Student: The target is rubrerythrin from Candidatus Kryptonia, and the site is a mostly helical surface toward its C-terminus.

Target: MALQSQEKRKGLIETIKNLFLPYISEREELIKLLNENYSKEVAIAKMMDEHAEIIPFDFLKERLKRVAEEERKHAEMLRQKIVELGGSVNPTPKVFEIKLDSIHNEKGFRKLIADLEFDKEIYEDYISQINKIENDDVKDLLRRIVDDEIKHKDVLMDLVMRLC

Starting minibinder, 92 residues: MKKRAKKVLRRLRRIFKRYGDRYDKSTKRWFRRLLRRLRRPPDSGNEEKLENALEVANWLARFLYEWQTRLADYNKRRKPKKEEEEEEEEEE

Folding the sequences together gives this model.
């Protein structure tokens, strides 16, 4: 009787899991995607902070630092969504190290070009995700981030033009 | 140097004429600013600054060619009512 009762509970649990498996799998895919986005936002913010230090004019340096702060705001928005979905932040910092190493010895405006190209990569990834994701809440979050990324292009390009 | 600047200038003009309607307002503004710099060098007359401007111009030409479909398609599909209204008011 006790063994049969445990087997019936196991069977019920497996039946419940199978009914919800597509939803659980989709949620875990969203969490993985949001973590990749989080890592990129943290990485570009760190790149921009480091590149701001080579800008010779304080008002231009502060403009880039404000963009870096907005990228950290995006990272925080993504972190909050990951937690809301029941996930944990799991950053992949290797992306930052590879990008930074490739431009270490370049001139200042070339570092800003690298920031702009990374920002473009992030933007294109968000556009692709918005087109694929069916979760409206996550789509709306990504759309808000994309709107800010478009404005960052303007700031970064102005900095390149001033410093070249 | 002047011949290289003229060649890059012609390339940028062709790209802008062919694809300019696909670019957003700020991108068109930077095209125009870069074209002006290449036609009339800055007050410094600095050869390094001219070389940097040529490098940026060549990069921008390649960057816009690679970007043109994605940026243009996104802007077409995502003309939010608020942004369109602000642009119309500024032009008036």
């Amino acid at each position: 009787m006790a063994l049969q009762s445990q087997e019936k509970r196991k069977g019920l649990i497996e039946t419940i899991k199978n009914l919800f498996l597509p939803y659980i799998s989709e949620r875990e895919e969203l969490i993985k995607l949001l973590n990749e986005n989080y890592s990129k936002e943290v990485a570009i913010a760190k790149m921009m902070d480091e590149h701001a230090e080579i800008i010779p004019f304080d008002f231009l340096k502060e403009r880039l630092k404000r963009v870096a702060e907005e990228e950290r705001k995006h990272a925080e928005m993504l972190r909050q969504k990951i937690v809301e979905l029941g996930g944990s932040v799991n950053p992949t910092p290797k992306v930052f190290e590879i990008k930074l190493d490739s431009i270490h010895n370049e001139k200042g405006f070339r570092k800003l070009i690298a920031d702009l190209e990374f920002d473009k990569e992030i933007y294109e990834d968000y556009i692709s995700q918005i087109n694929k994701i069916e979760n409206d809440d996550v789509k709306d979050l990504l759309r808000r981030i994309v709107d800010d990324e478009i404005k960052h292009k303007d700031v970064l390009m102005d900095l390149v033009m001033r410093l070249c | 140097m002047k011949k290289r600047a003229k060649k890059v200038l012609r390339r940028l003009r062709r790209i802008f004429k062919r694809y300019g309607d696909r670019y957003d307002k700020s991108t068109k503004r930077w095209f125009r600013r870069l074209l002006r710099r290449l036609r009339r060098p800055p007050d410094s007359g600095n050869e390094e600054k001219l070389e940097n401007a040529l490098e940026v111009a060549n990069w921008l030409a390649r960057f816009l060619y690679e970007w043109q479909t994605r940026l243009a398609d996104y802007n077409k599909r995502r003309k939010p009512k608020k942004e369109e209204e602000e642009e119309e008011e500024e032009e008036e």

How do they meet?

Tutor: Mainly through the binder's second and third helices, which cover hydrophobic target residues such as F109, M157 and M161 and charged ones such as K120, K153 and D158. All structures and outcomes here are computed, not measured.

Student: What does R78K do, in the loop after the binder's third helix?

Tutor: It is predicted to be neutral, so the starting design remains the current lead. Lysine keeps the positive charge and the salt bridge to target D147.

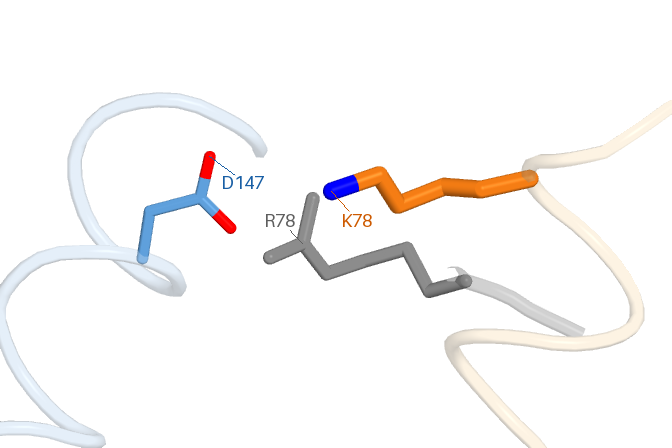
R78K beside target D147, with the old side chain gray, the new one orange and target residues blue. Here and below, any dashes link polar atoms that lie close in one sampled model; only those that persist from model to model count as bonds in the text.

Student: And L34F+E48D, in the second and third helices?

Tutor: This variant scores below the current lead. Binder F34 rests on target M161 as leucine did, but the shorter D48 loses the salt bridge to target K107. That may be the cost, though neither swap is tested alone.

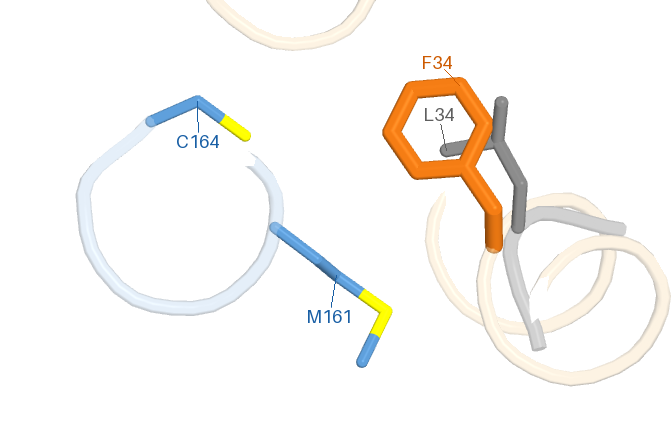
L34F with target M161 and C164.

Student: What about V56I, in the third helix?

Tutor: It is predicted to be harmful. Isoleucine meets the same target residues, F109, V160 and C164, while binder N52 loses contact with C164. Perhaps the extra methyl group crowds a snug spot.

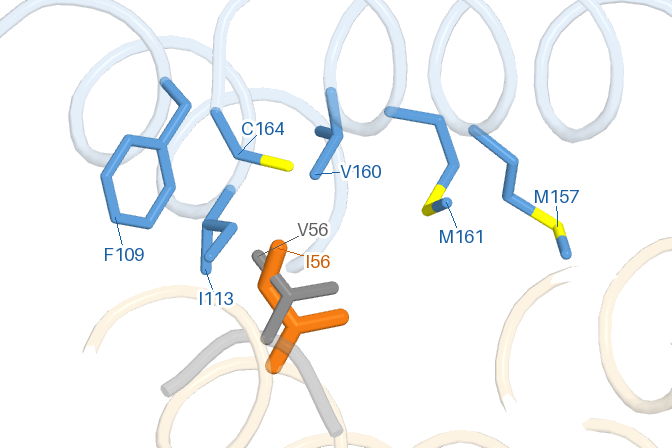
V56I among target residues including F109, V160 and C164.

Student: How does R37L fare, in the second helix?

Tutor: It scores level with the current lead and isn't kept. Arginine's hydrogen bond to the backbone of target M161 gives way to a glancing contact, suggesting that bond is dispensable.

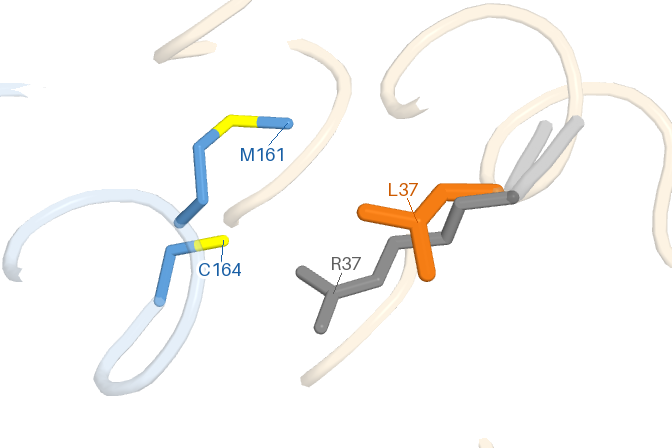
R37L near target M161 and C164.

Student: And R37Q+V56A?

Tutor: The pair is predicted to destabilize the complex. Binder Q37 only grazes target M161, and A56 hardly reaches target F109, V160 and C164. Since R37L loses the same hydrogen bond harmlessly, the undersized alanine is the likelier cause, though it isn't isolated.

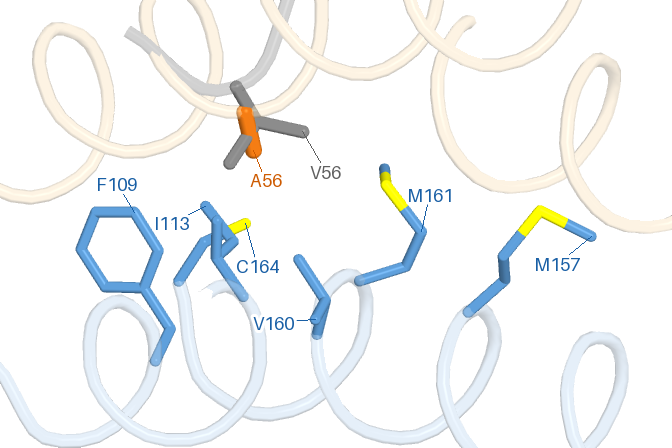
V56A with nearby target residues, including F109, V160 and C164.

Student: What happens with N52Y, in the third helix?

Tutor: It is predicted to be deleterious. Tyrosine retains asparagine's contacts with target F109 and C164 and adds K107, so the contacts don't explain the decline.

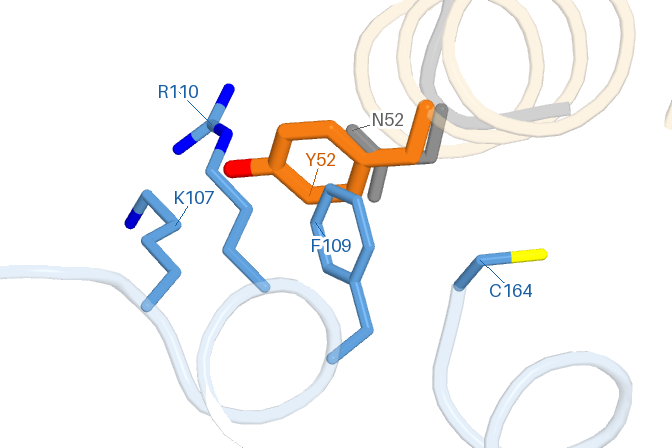
N52Y beside target K107, F109, R110 and C164.

Student: And L64E, farther along that helix?

Tutor: It is predicted to stabilize the complex greatly, and becomes the current lead. Leucine has no steady partner, whereas glutamate forms a salt bridge with target K153. Binder T27 also switches its hydrogen bond from target K153 to D154. The gain plausibly comes from giving that lysine an opposite charge at a previously idle position.

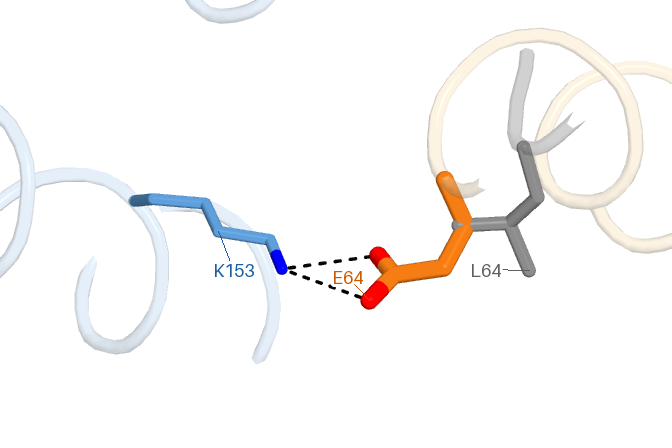
L64E with target K153.

Student: What does R37K do on that background?

Tutor: It is predicted to be tolerated, without a gain, so R37 stays. Both side chains hydrogen-bond to the backbone of target C164, which may be why lysine can stand in despite losing arginine's packing there.

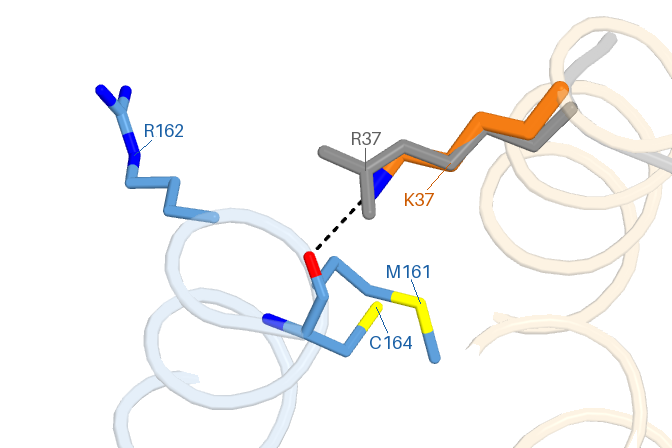
R37K near target M161, R162 and C164.

Student: How about E66Y, in the third helix?

Tutor: That swap is predicted to be damaging. Tyrosine lies against target K120 and E124, removing a like-charge pairing with E124 but also glutamate's salt bridge to K120. The bridge seems to be worth more.

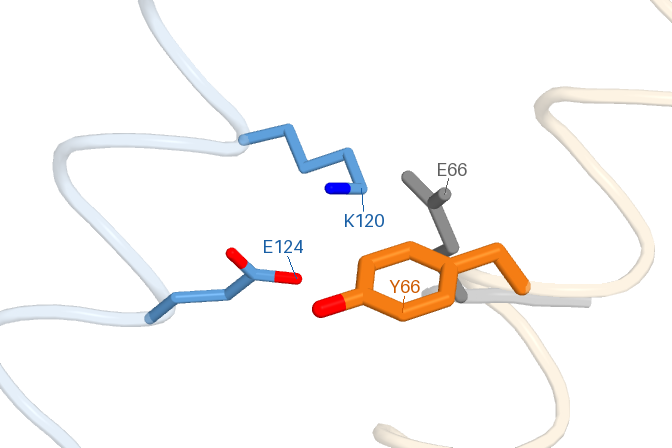
E66Y beside target K120 and E124.

Student: And W30T+W67H, in the second and third helices?

Tutor: Together they are predicted to be beneficial, and join L64E in the current lead. Binder W30 lies against target M157, D158 and M161; threonine hydrogen-bonds to D158 and touches M161 and R162. Binder H67 keeps tryptophan's contacts with target Y123, I150 and K153, with a hydrogen bond to Y123, but leaves K120 and E149. Binder Y23, S26 and F31 gain contacts too. Smaller polar side chains may let the helices settle better on this partly charged surface, but neither swap can take the credit alone.

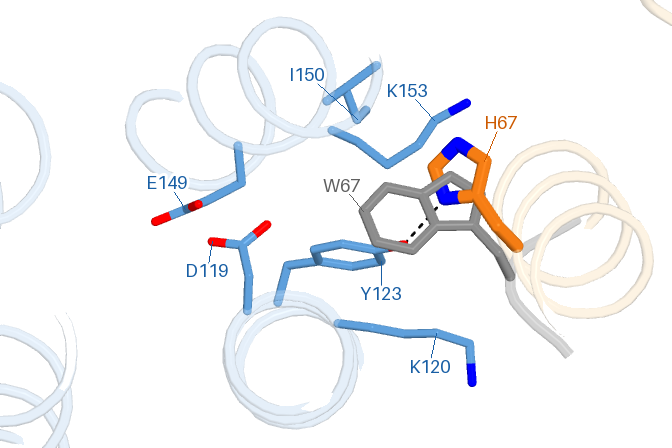
W67H among target residues including Y123, I150 and K153.

Student: What about T27S+N52D, in the same two helices?

Tutor: This variant scores far below the current lead. Binder T27 brushes target D154, M157, D158 and M161, while serine brushes only K153 and D154. Binder D52 gains a salt bridge to target K107 but loses C164. These modest changes don't readily explain so large a drop.

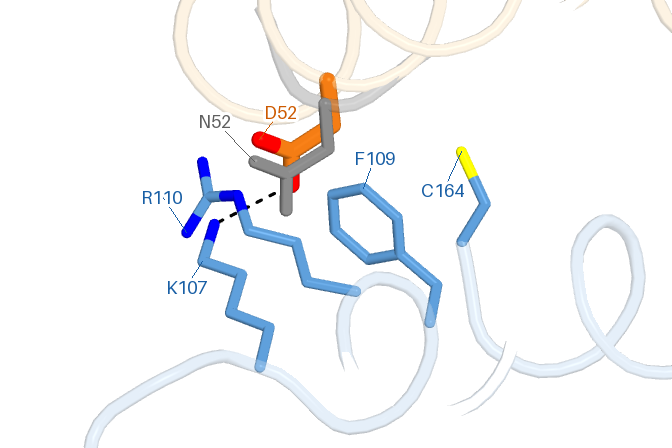
N52D with target K107, F109, R110 and C164.

Student: And N52D+R70I, both in the third helix?

Tutor: The combination is predicted to be neutral and isn't carried forward. Binder D52 again pairs with target K107, this time keeping C164. At binder position 70, isoleucine keeps target E124 and trades I127 for Y123. This casts suspicion on T27S in the previous variant, although R70I could be masking a cost of N52D.

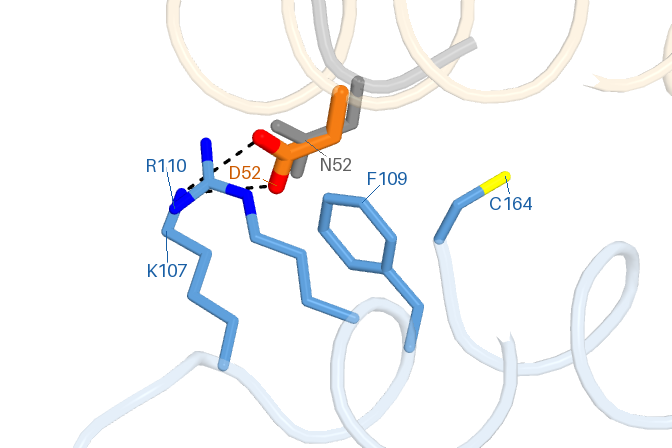
N52D beside target K107, F109, R110 and C164.

Student: How does T27S+L60F fare?

Tutor: It is predicted to be very harmful. In the binder's third helix, L60 nestles against target M157 and M161, whereas phenylalanine merely skims M157. Binder S27 only grazes target K153, and hydrogen bonds from binder S26 to target R162 and binder T30 to target D158 disappear. The ring may fit poorly, but both variants containing T27S fare badly, so the blame is uncertain.

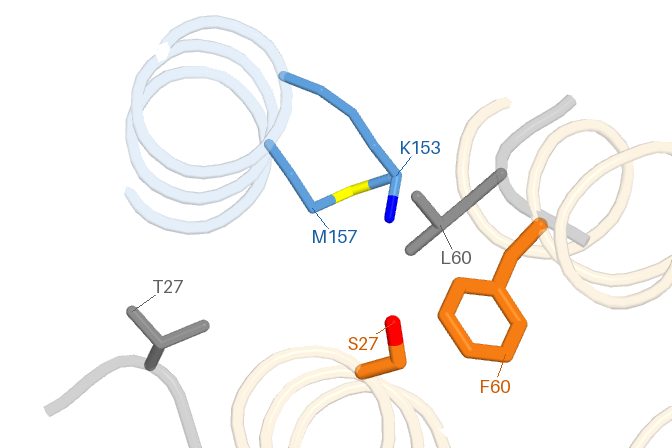
T27S+L60F near target K153 and M157, with the old binder laid onto the new pose.

Student: What about R77V+R78L, where the third helix ends?

Tutor: They are predicted to destabilize the complex severely. Before the swaps, binder R77 brushes target N131 and binder R78 sits near the like charge of target R143. Afterward, valine contacts target I127, I130 and N131, and leucine contacts I127 and V146. But the binder shifts, losing those same S26 and T30 hydrogen bonds. The new hydrophobic contacts may draw it out of a better arrangement.

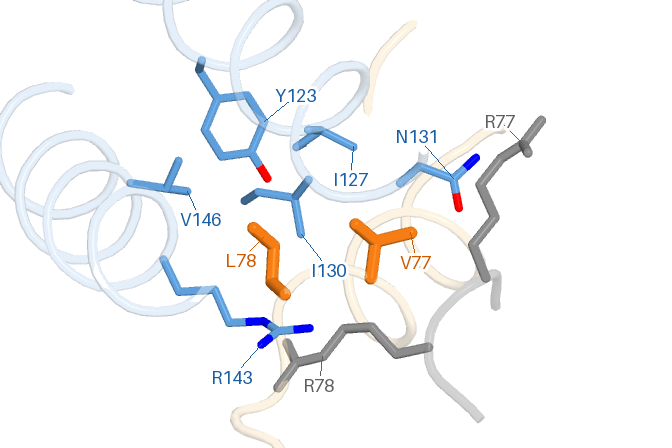
R77V+R78L near target I127, I130, N131, R143 and V146, with the old binder overlaid on the new pose.

Student: And K17R+D24S, in the first helix and the following loop?

Tutor: The pair scores below the current lead. Binder position 17 has no steady target contact either way. Binder S24, unlike the aspartate, lightly touches target D154, and binder T27 regains its hydrogen bond to D154. Nothing in these contacts accounts for the loss.

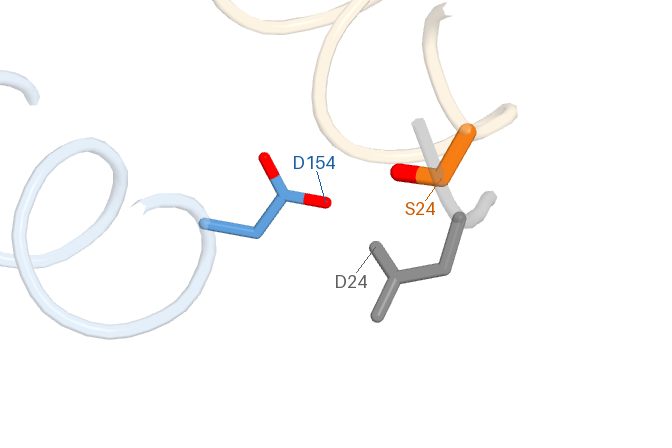
D24S beside target D154.

Student: Which design is best overall?

Tutor: The one carrying W30T+L64E+W67H, which scores far above the start and has a confidently predicted interface.

Its sequence: MKKRAKKVLRRLRRIFKRYGDRYDKSTKRTFRRLLRRLRRPPDSGNEEKLENALEVANWLARFEYEHQTRLADYNKRRKPKKEEEEEEEEEE

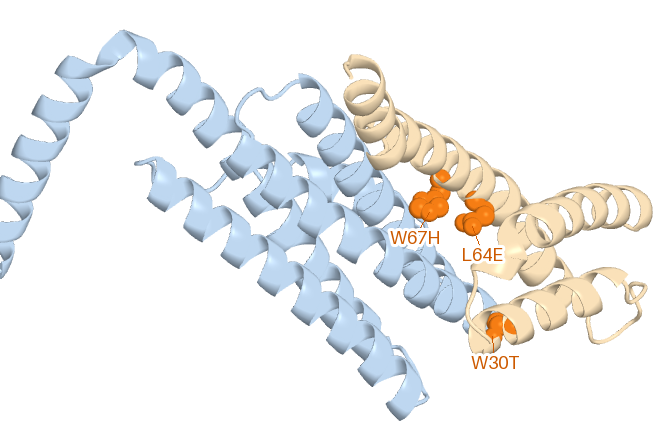
The whole complex, with the target pale blue, the binder pale orange and the W30T+L64E+W67H side chains as orange spheres.

Student: So what does this target want from a binder?

Tutor: The predictions favor a hydrophobic center bordered by matched charges. Binder V56 sits on target F109, V160 and C164, where valine's size appears to suit. Binder F31, L34 and L60 cover target M161, with L60 also on M157, and the aromatic W59 and F63 cover target L116.

Around them, the predictions favor binder glutamates facing target lysines: most clearly E64 with K153, then E66 with K120, and possibly E48 with K107. They also prefer the smaller, hydrogen-bonding T30 and H67, as a pair, to two tryptophans. Binder position 37 accepts leucine or lysine, and 78 accepts lysine.

They argue against isoleucine at binder position 56, tyrosine at 52 or 66, and the hydrophobic pair at 77 and 78. T27S, V56A and L60F are also suspect, though seen only in combinations.